The target here is a DUF4352 domain-containing protein from Flavobacteriales, possibly a single domain of it, and the binder is a nanobody. Both chains are numbered sequentially as shown, so antibody numbering schemes don't apply.

Target sequence: MILFLFTPILFLSQVDLSTMKSNTSTKTNWKKYTKQEGILIEYSFQQDNPTRAYKGEYLLLRITNSSNLNRHISWDFSAIYNSERCLNCDSNNEELHFENTVKANSSLTGNINNNKKGPLVIFHKFTDENYKGKRALEWQSFELKKLHIK

Starting nanobody: QVQLQESGGGLVQAGGSLRLSCTASGRTSSIAAMGWFRQAPGKDREFVAAIHWSLGLSDNAGSVKGRFTISRDNAKNTVYLQMNSLKPEDTAVYYCAALLYASKDLGVPKAYWGQGTQVTVSS

Backbone model:
């Protein structure tokens, strides 16, 4: 007999990364984060090309507005590291608050190859091709908290 | 915008130690992580160590694990790389980097770099 008394769990807003393997491909593979009210939010992890000056892995977001109205979307980014330490769980960090307007019937897509950045390219970690296994600077999970779609 | 200034490089005999420093100035509140990379002649730049700016979590590359330690002093906006048991293979230009989480505006680079500091380990 096993008991889990507790903890009310976040309602599927959090993305668990504990079993995800690193992707060394430069091809983007989009996964669903959420779909609501004509807005689809997708995510992908992509490494920067290993021949570049820095080697990192980034979270890319894509927001598709399939409605006939311009939409305003905001959120606070948060993540839990493998150490259980939390980045921005209390939503106090203004540098991790993001807002976007997506025109009717259009998409905004994070692009790792563009030096001009918006809120759709989020640094995850430096990569080390010589080490495999869970690192302290890797996210265990991430969440777009306080997601608001107008 | 962030500016980075490295110091502490030099010539040292194998088995010796050096401590590199990197001081950040400008808009440092936007820094997510700082790290060290190195580039030997004819090779690509490679990751050495990184530390999360606000949380202090750190990682080292496997090739330097046990010999190099990254640390920070947030009051001085400075990150350090303590390099012990140095080998000739550690000879490289060492670059400090600062990474932002994301940018709210287009046109901000993904990373800022220092100019580099030379470390030479003689046998």
């Amino acid at each position: 007999m096993i008991l889990f008394l507790f903890t009310p769990i976040l309602f599927l807003s959090q993305v668990d990364l504990s079993t995800m393997k690193s992707n060394t491909s430069t091809k983007t593979n989009w996964k669903k984060y959420t779909k609501q009210e004509g807005i689809l939010i997708e995510y992908s992890f992509q490494q920067d090309n290993p021949t570049r000056a820095y080697k990192g892995e980034y979270l890319l977001l894509r927001i598709t507005n399939s409605s006939n109205l311009n939409r305003h979307i905001s959120w606070d980014f948060s993540a839990i590291y493998n150490s259980e330490r939390c980045l921005n769980c209390d939503s106090n960090n203004e540098e991790l608050h993001f807002e976007n307007t997506v025109k009717a019937n259009s998409s905004l897509t994070g692009n790792i190859n563009n030096n001009k950045k918006g809120p759709l390219v989020i640094f995850h970690k430096f990569t080390d091709e010589n080490y495999k296994g869970k690192r302290a600077l890797e996210w265990q999970s991430f969440e777009l908290k306080k997601l608001h779609i107008k | 915008q962030v500016q980075l200034q490295e110091s502490g490089g030099g010539l040292v005999q194998a088995g010796g130690s050096l401590r590199l420093s990197c001081t950040a100035s400008g808009r440092t509140s936007s820094i997510a992580a700082m790290g060290w990379f190195r580039q030997a002649p004819g090779k690509d730049r490679e990751f050495v160590a990184a530390i999360h700016w606000s949380l202090g979590l750190s990682d080292n590359a496997g090739s330097v694990k046990g010999r190099f330690t990254i640390s920070r002093d947030n009051a001085k906006n400075t990150v350090y790389l303590q390099m012990n048991s140095l080998k000739p293979e550690d000879t490289a230009v060492y670059y400090c980097a600062a990474l932002l989480y994301a940018s709210k505006d287009l046109g901000v680079p993904k990373a800022y770099w220092g100019q580099g500091t030379q470390v030479t380990v003689s046998s």

Everything below, structures and outcomes alike, is computed rather than measured at the bench, and whether any of these designs really binds is unknown.

In the starting model, the nanobody lies across a mostly nonpolar, aromatic surface with charged residues around it. Its long CDR3 loop covers the middle: Leu99 rests on target Phe123 and Phe126, Tyr101 on target Leu87 and Leu96, and Ala102 on target Phe98 and Ile122. CDR2 sits to one side, where His52, Leu55 and Leu57 meet target Tyr81 and Asp59 reaches target Arg135. From CDR1, Arg27 forms a salt bridge with target Glu95. The framework helps too, with Phe37, Arg45, Phe47 and Trp113 placed around target Ala53, Tyr54 and Phe126. Each trial below changes the best design so far, which I'll call the baseline.

Trial 1 is L100G, in CDR3. Here the loss of a whole side chain is examined, and predicted binding is about unaffected by it, so the baseline stays. Leu100 only grazes target Phe123, and Gly100 does the same. Nearby, Pro109 gains target Tyr58 and Val121 and Val108 gains Asn115, while Lys110 loses Tyr58 and a hydrogen bond to the backbone of Ile112. The likely reason for the tie is that Leu100 has little contact to lose.

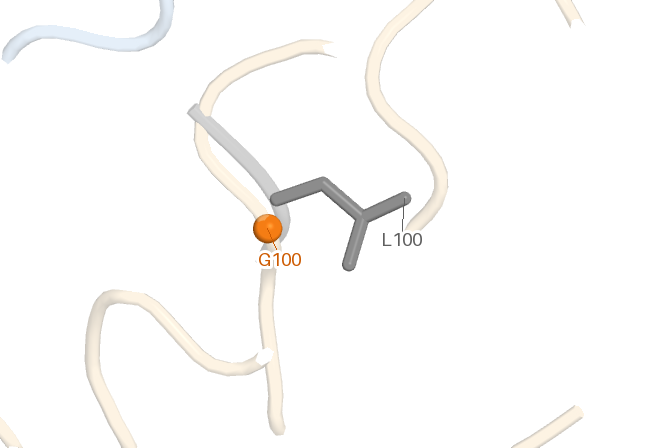
L100G in close-up, with the old side chain in gray and the new residue in orange; no target residue is close enough to be drawn in blue. In every panel, a dashed line is a polar contact in that particular model; the discussion ignores those that don't recur across predictions.

Trial 2 combines R27L in CDR1 with S58R in CDR2. The R27L/S58R variant is predicted to keep roughly the affinity of the baseline, which is retained. Leu27 has no charge, so the salt bridge with target Glu95 disappears and no lasting contact replaces it. Ser58 brushes target Ala136 and Leu137, and Arg58 still brushes Ala136. Leu55 and Leu57 also lose some contact with the target. The Arg27 salt bridge may therefore matter little, although S58R could be hiding a cost.

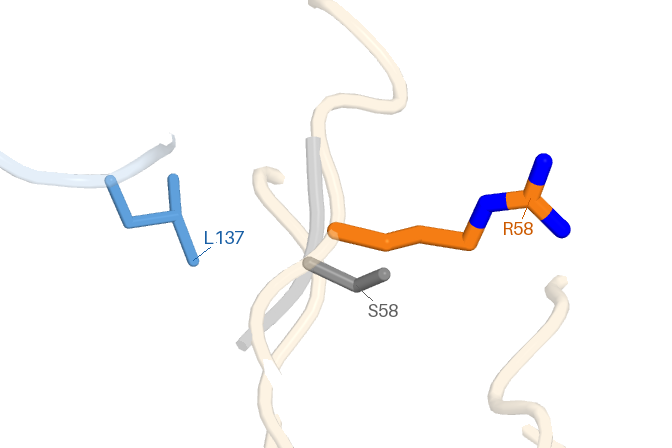
S58R in close-up, beside target Leu137.

Trial 3 is L100F/Y101R, two neighbors in CDR3. If this pair is introduced, the predicted verdict for binding is impairment, and the baseline is kept. Phe100 has no lasting contact. Tyr101 starts out against target Leu87 and Leu96, with a backbone-to-backbone hydrogen bond to Phe123; Arg101 gives all that up and rests on Glu95 instead. Arg27 loses its own salt bridge with Glu95, and Ala102 loses Phe98. A plausible reason is that a charged side chain is a poor substitute for Tyr101 beside two leucines, though the pair was only tested together.

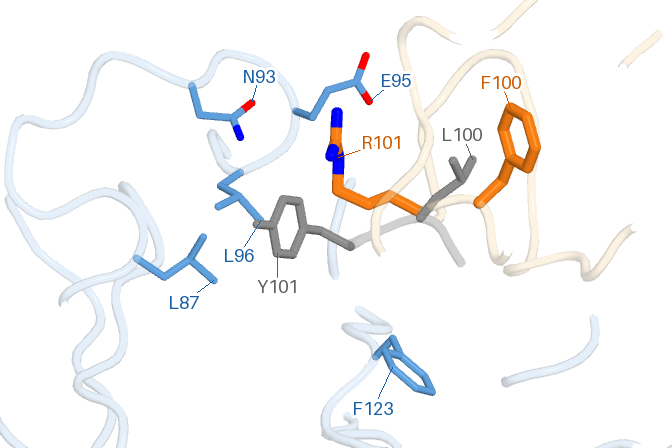
Y101R and L100F in close-up, with target Leu87, Asn93, Glu95, Leu96 and Phe123.

Trial 4 is L106F, further along CDR3. Upon this mutation, the complex is predicted to form about as readily as before, and the baseline does not change. Leu106 lies against target Lys116; Phe106 keeps that contact and adds Asn115. Both target residues are polar, so a larger nonpolar side chain probably has little to gain from them.

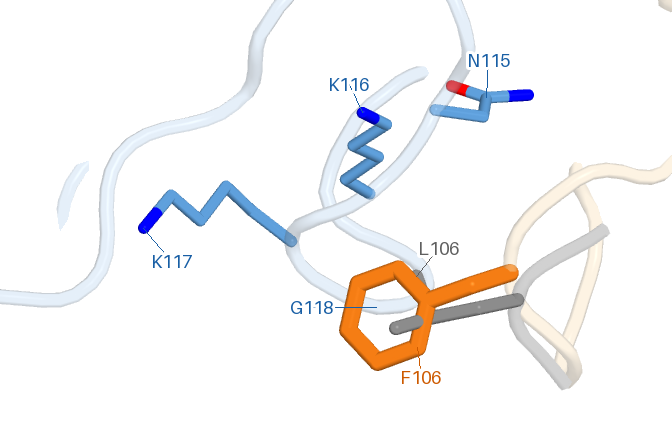
L106F in close-up, with target Asn115, Lys116, Lys117 and Gly118.

Trial 5 is Y101M/S103T, also in CDR3. This variant should bind the target less tightly than the baseline, according to the prediction, and it is set aside. Met101 still touches target Leu96 but loses Leu87 and the backbone hydrogen bond with Phe123. Thr103 grazes only Gly118, where Ser103 also grazed Lys117 and Pro119. Lys110 loses its hydrogen bond to the backbone of Ile112. The loss of Tyr101's contacts may be part of the cost, but this pair cannot show which mutation is responsible.

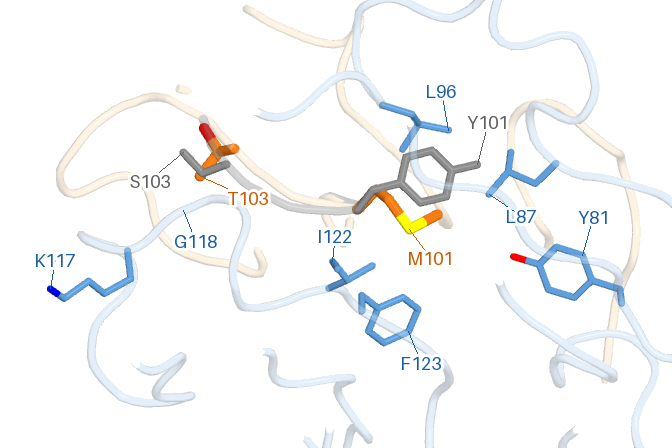
Y101M and S103T in close-up, with target Tyr81, Leu87, Leu96, Lys117, Gly118, Ile122 and Phe123.

Trial 6 pairs S58P in CDR2 with A102M in CDR3. Here both loops are examined at once, and predicted binding is diminished, so the baseline stands. Pro58 grazes target Ala136 and Leu137 just as Ser58 does. Ala102 fits against Phe98 and Ile122, whereas Met102 touches Val121 instead. Hydrogen bonds from His52, Asp59 and the backbone of Tyr101 are lost, while Lys65 gains one to Tyr131. The longer Met side chain may disturb a spot that suits a small residue, but S58P cannot be ruled out as a cause.

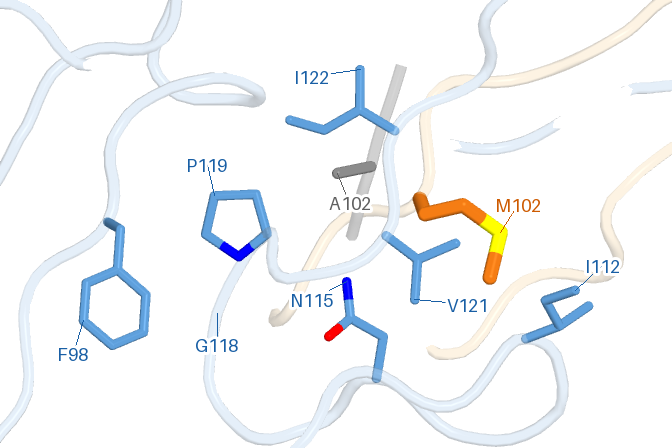
A102M in close-up, with target Phe98, Ile112, Asn115, Gly118, Pro119, Val121 and Ile122.

Trial 7 joins S30K in CDR1 with L106G in CDR3. The S30K/L106G variant is predicted to gain affinity for the target, and it becomes the new baseline. Ser30 merely brushes target Glu95; Lys30 lies against it and forms a salt bridge, while Arg27 loses the one it had. Gly106 gives up Lys116 and only skims Asn115, Lys117 and Gly118. Val108 and Pro109 now both reach Tyr58. Opposite charges make Lys30 a sensible partner for Glu95, but the gain belongs to the pair, since neither mutation is tested alone.

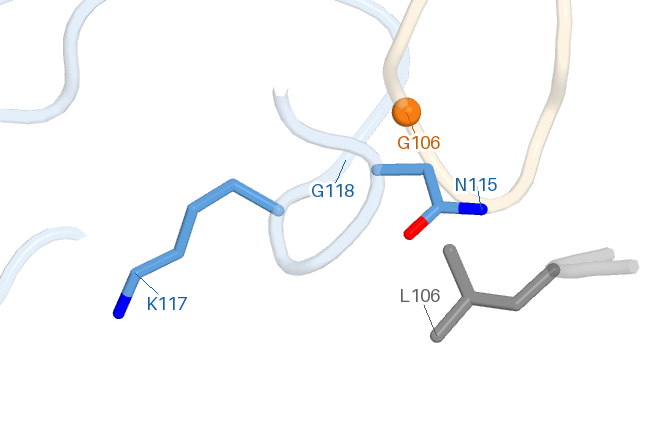
L106G in close-up, with the old binder laid onto the new pose and target Asn115, Lys117 and Gly118 drawn.

Trial 8 is H52R, in CDR2. If it is introduced, the predicted verdict for binding is impairment, and the baseline stays as it was. His52 hydrogen-bonds to target Tyr81 and also rests on Tyr81 and Leu137. Arg52 keeps the hydrogen bond but not the packing, and Asp59 loses its contacts with Ala136 and the backbone of Leu137. A long, charged side chain probably suits this spot less well than the flat ring of His.

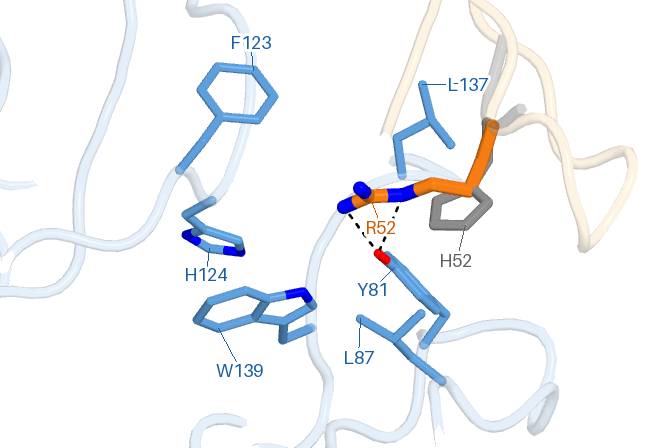
H52R in close-up, with target Tyr81, Leu87, Phe123, His124, Leu137 and Trp139.

Trial 9 is A33Y, in CDR1. Upon this mutation, the complex is predicted to form more readily, and A33Y is carried forward. Ala33 hardly reaches target Phe123 and Phe126. Tyr33 lies against Phe123 and Leu137 and hydrogen-bonds to Tyr81. His52 gives up its own hydrogen bond to Tyr81 and its contact with Leu137, so Tyr33 partly takes over its role. The likely benefit is a large aromatic side chain on a nonpolar surface that Ala was too small to cover.

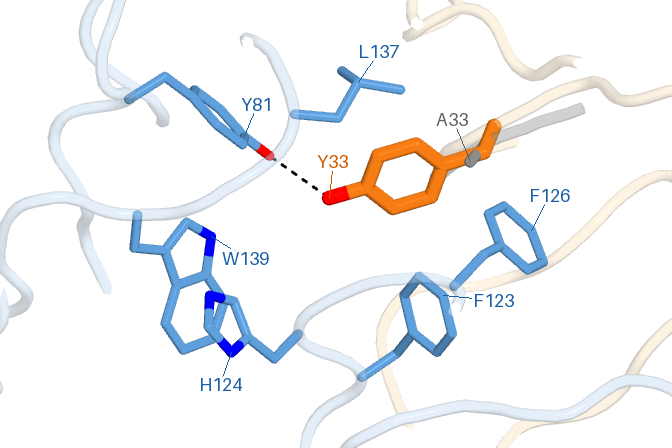
A33Y in close-up, with target Tyr81, Phe123, His124, Phe126, Leu137 and Trp139.

Trial 10 is V108G, in CDR3. This variant should bind the target about as well as the baseline, by prediction, and the baseline is unchanged. Val108 sits on target Tyr58 and Ile112; Gly108 only skims Asn115 and Gly118. Leu99 also loses Phe126, and Tyr101 trades Leu87 for Glu95. Leu55 meanwhile moves from Arg85 to Leu87. The small nonpolar contact made by Val108 seems to be dispensable.

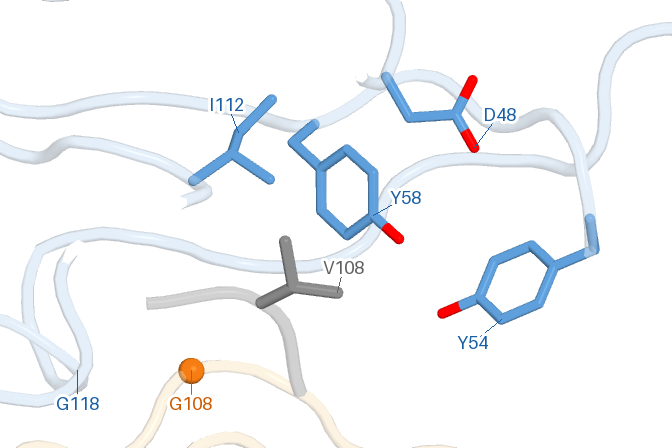
V108G in close-up, with target Asp48, Tyr54, Tyr58, Ile112 and Gly118.

Trial 11 is Y33F/L55Y, spanning CDR1 and CDR2. Here a hydroxyl is removed at one position and an aromatic side chain added at the other, and predicted binding is about unaffected, so neither is adopted. Phe33 stays against target Phe123 and Leu137 but loses the hydrogen bond to Tyr81, which His52 now makes. Tyr55 keeps Tyr81 and Arg85, adds Leu87, and hydrogen-bonds to the backbone of Cys86. Phe33 preserves the aromatic contact, which may be why little changes, though Tyr55 could be making up for a loss.

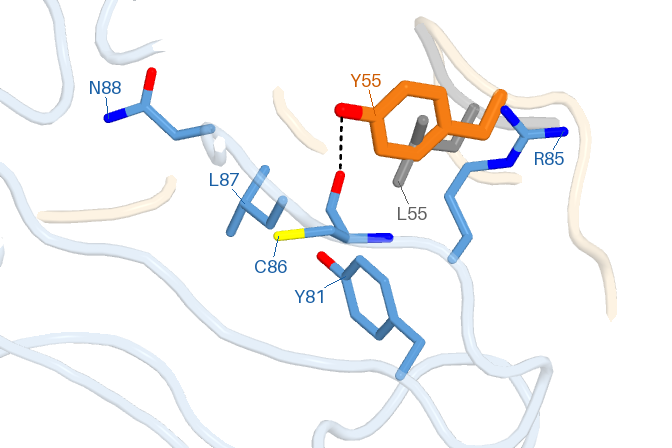
L55Y in close-up, with target Tyr81, Arg85, Cys86, Leu87 and Asn88.

Trial 12 is Y101I, in CDR3. The Y101I variant is predicted to keep about the affinity of the baseline, which remains in place. Tyr101 rests on target Leu87 and Leu96; Ile101 rests on Ile122 instead and keeps the backbone hydrogen bond with Phe123. Leu55 picks up Leu87. A nonpolar side chain is at home among these neighbors, which probably explains why Ile is tolerated.

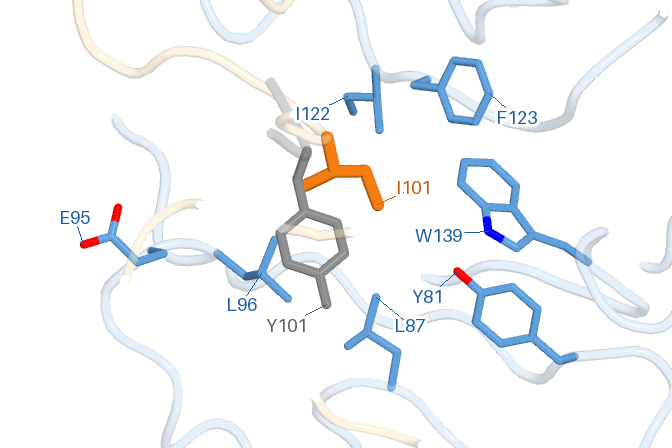
Y101I in close-up, with target Tyr81, Leu87, Glu95, Leu96, Ile122, Phe123 and Trp139.

Trial 13 is L57T, in CDR2. If it is introduced, the predicted verdict for binding is essentially no change, and the baseline holds. Leu57 lies against target Tyr81, Ser83 and Arg85, whereas Thr57 touches Ala136 and Leu137. Asp59 loses Arg135 and Ala136, but His52 regains its hydrogen bond to Tyr81 and Tyr33 now packs there as well. These gains and losses may roughly cancel.

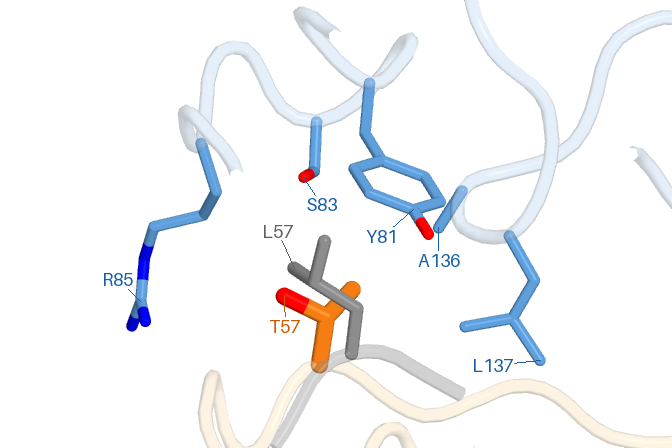
L57T in close-up, with target Tyr81, Ser83, Arg85, Ala136 and Leu137.

Trial 14 is L99R/V108F, both in CDR3. Upon this double mutation, the complex is predicted to form about as readily, and the baseline is retained. Leu99 covers target Tyr54, Phe123 and Phe126. Arg99 keeps the two phenylalanines and swaps Tyr54 for Tyr58, to which it also hydrogen-bonds. Phe108 keeps Tyr58 and Ile112 and adds Tyr54. Much of the contact survives, which fits the result, but either mutation could be masking the other.

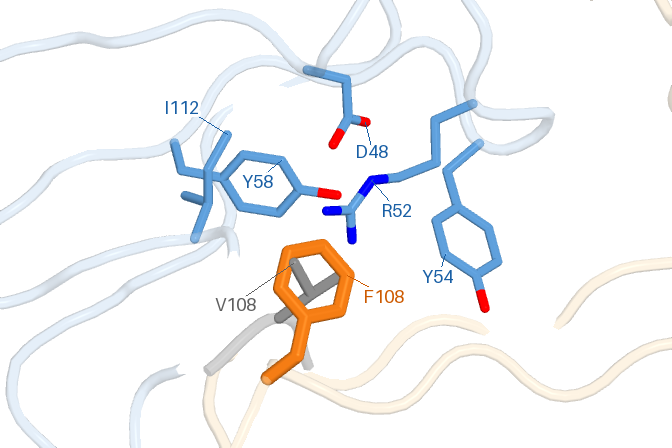
V108F in close-up, with target Asp48, Arg52, Tyr54, Tyr58 and Ile112.

Trial 15 is A32E, in CDR1. This variant should bind the target more tightly than the baseline, the prediction says, and it becomes the new baseline. Ala32 has no lasting contact, and Glu32 only skims target Tyr81 and Leu87. Elsewhere, Leu57 gains Ala136 and Leu137 and Leu55 gains Cys86, while Asp59 loses Arg135 and Tyr101 loses Leu87. Glu32's own contacts do not explain the improvement.

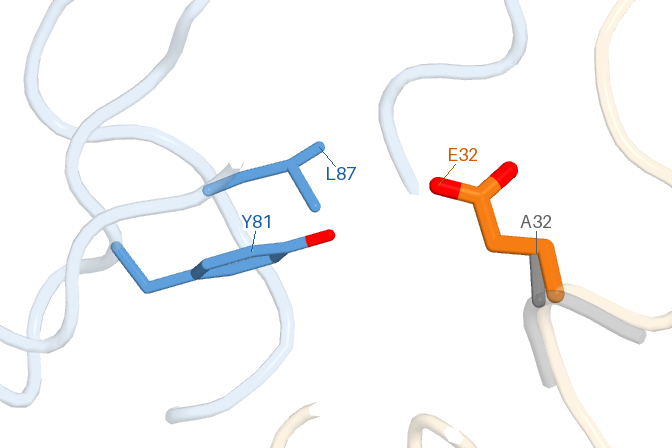
A32E in close-up, with target Tyr81 and Leu87.

Trial 16 is S103T, in CDR3. Here a single added methyl group is examined, and predicted binding is about unaffected by it, so Ser103 stays. Both residues skim target Gly118 and Pro119, and Thr103 also skims Glu95. Ala111 gains a backbone-to-backbone hydrogen bond with the target's Arg52 and a contact with Ala53, while Trp113 loses Ala53. So small a change at the edge of the contact probably has little to act on.

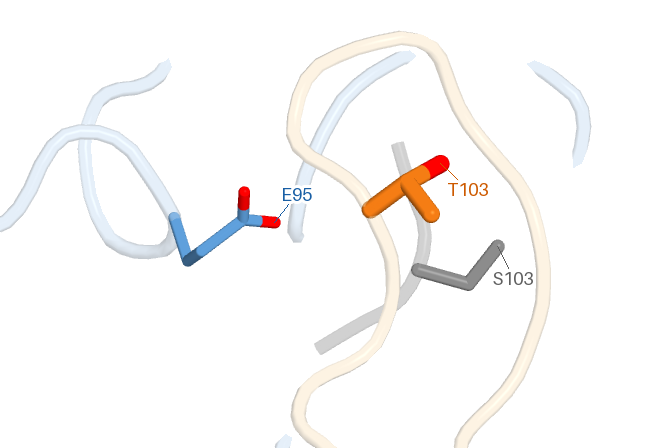
S103T in close-up, with target Glu95.

Trial 17 is Y101K/A102F, in CDR3. This variant is predicted to lose affinity for the target, and the baseline is kept. In the baseline, Tyr101 hydrogen-bonds to target Asn93 and rests on Glu95 and Leu96; Lys101 holds none of these. Phe102 keeps Ile122 and adds Pro119 and Val121 but loses Phe98. Lys30 no longer lies against Glu95, and Phe47 loses Asp128. Losing Tyr101's contacts is a likely part of the cost, though the larger residue at 102 may contribute.

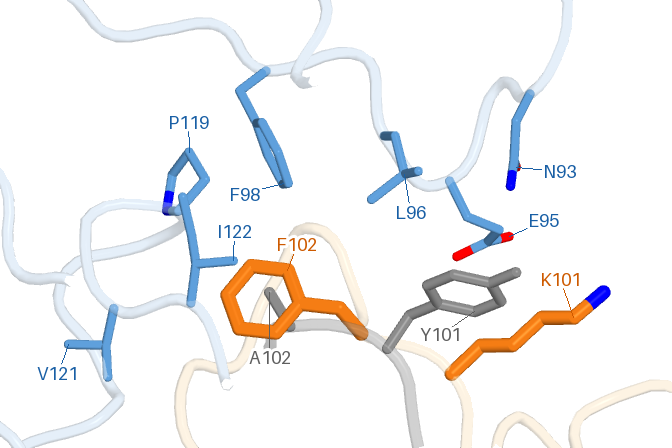
A102F and Y101K in close-up, with target Asn93, Glu95, Leu96, Phe98, Pro119, Val121 and Ile122.

The best design overall is therefore the one carrying S30K/A32E/A33Y/L106G, and it is predicted to bind far better than the starting nanobody.

Final nanobody: QVQLQESGGGLVQAGGSLRLSCTASGRTSKIEYMGWFRQAPGKDREFVAAIHWSLGLSDNAGSVKGRFTISRDNAKNTVYLQMNSLKPEDTAVYYCAALLYASKDGGVPKAYWGQGTQVTVSS

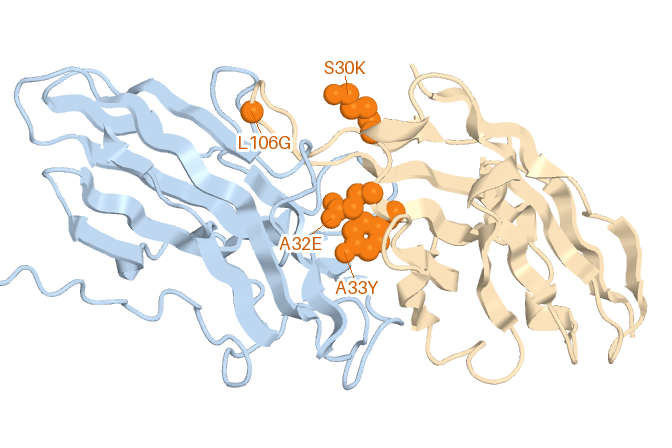
The whole final complex, with the target in pale blue, the binder in pale orange, and the side chains that differ from the start as orange spheres.

As for what this target wants from a binder, the predictions favor a broad nonpolar and aromatic contact with a matching charge at its edge. The clearest single lesson is position 33, where Tyr covers target Phe123 and Leu137 far better than Ala does. Phe may serve as well, though it was only tried alongside L55Y. Next to it, His52 is worth keeping against Tyr81, and Arg is best avoided there.

At position 30, a positive charge facing target Glu95 looks useful, but its benefit was never separated from that of L106G. Glu32 is favored on its own, for reasons the contacts leave open, so it is a result to reuse with care rather than a general rule.

In CDR3, position 101 does well with Tyr and accepts Ile. Arg, Lys and Met all appear in weaker variants, each with a partner mutation, so the advice to avoid them, especially the charged ones, is sensible but not proven. Position 102 probably wants to stay small: Met and Phe both coincide with losses, again in pairs. Leu99 makes good nonpolar contact, yet Arg was tolerated there alongside V108F.

Other positions leave more freedom. Gly at 100 or 108, Thr at 57 or 103 and Phe at 106 each change little when tried alone, so they are reasonable places to adjust other properties. The framework contacts around target Ala53, Tyr54 and Phe126, and Asp59 near Ala136 and Leu137, persist in the final model but were never mutated, so their importance remains an assumption.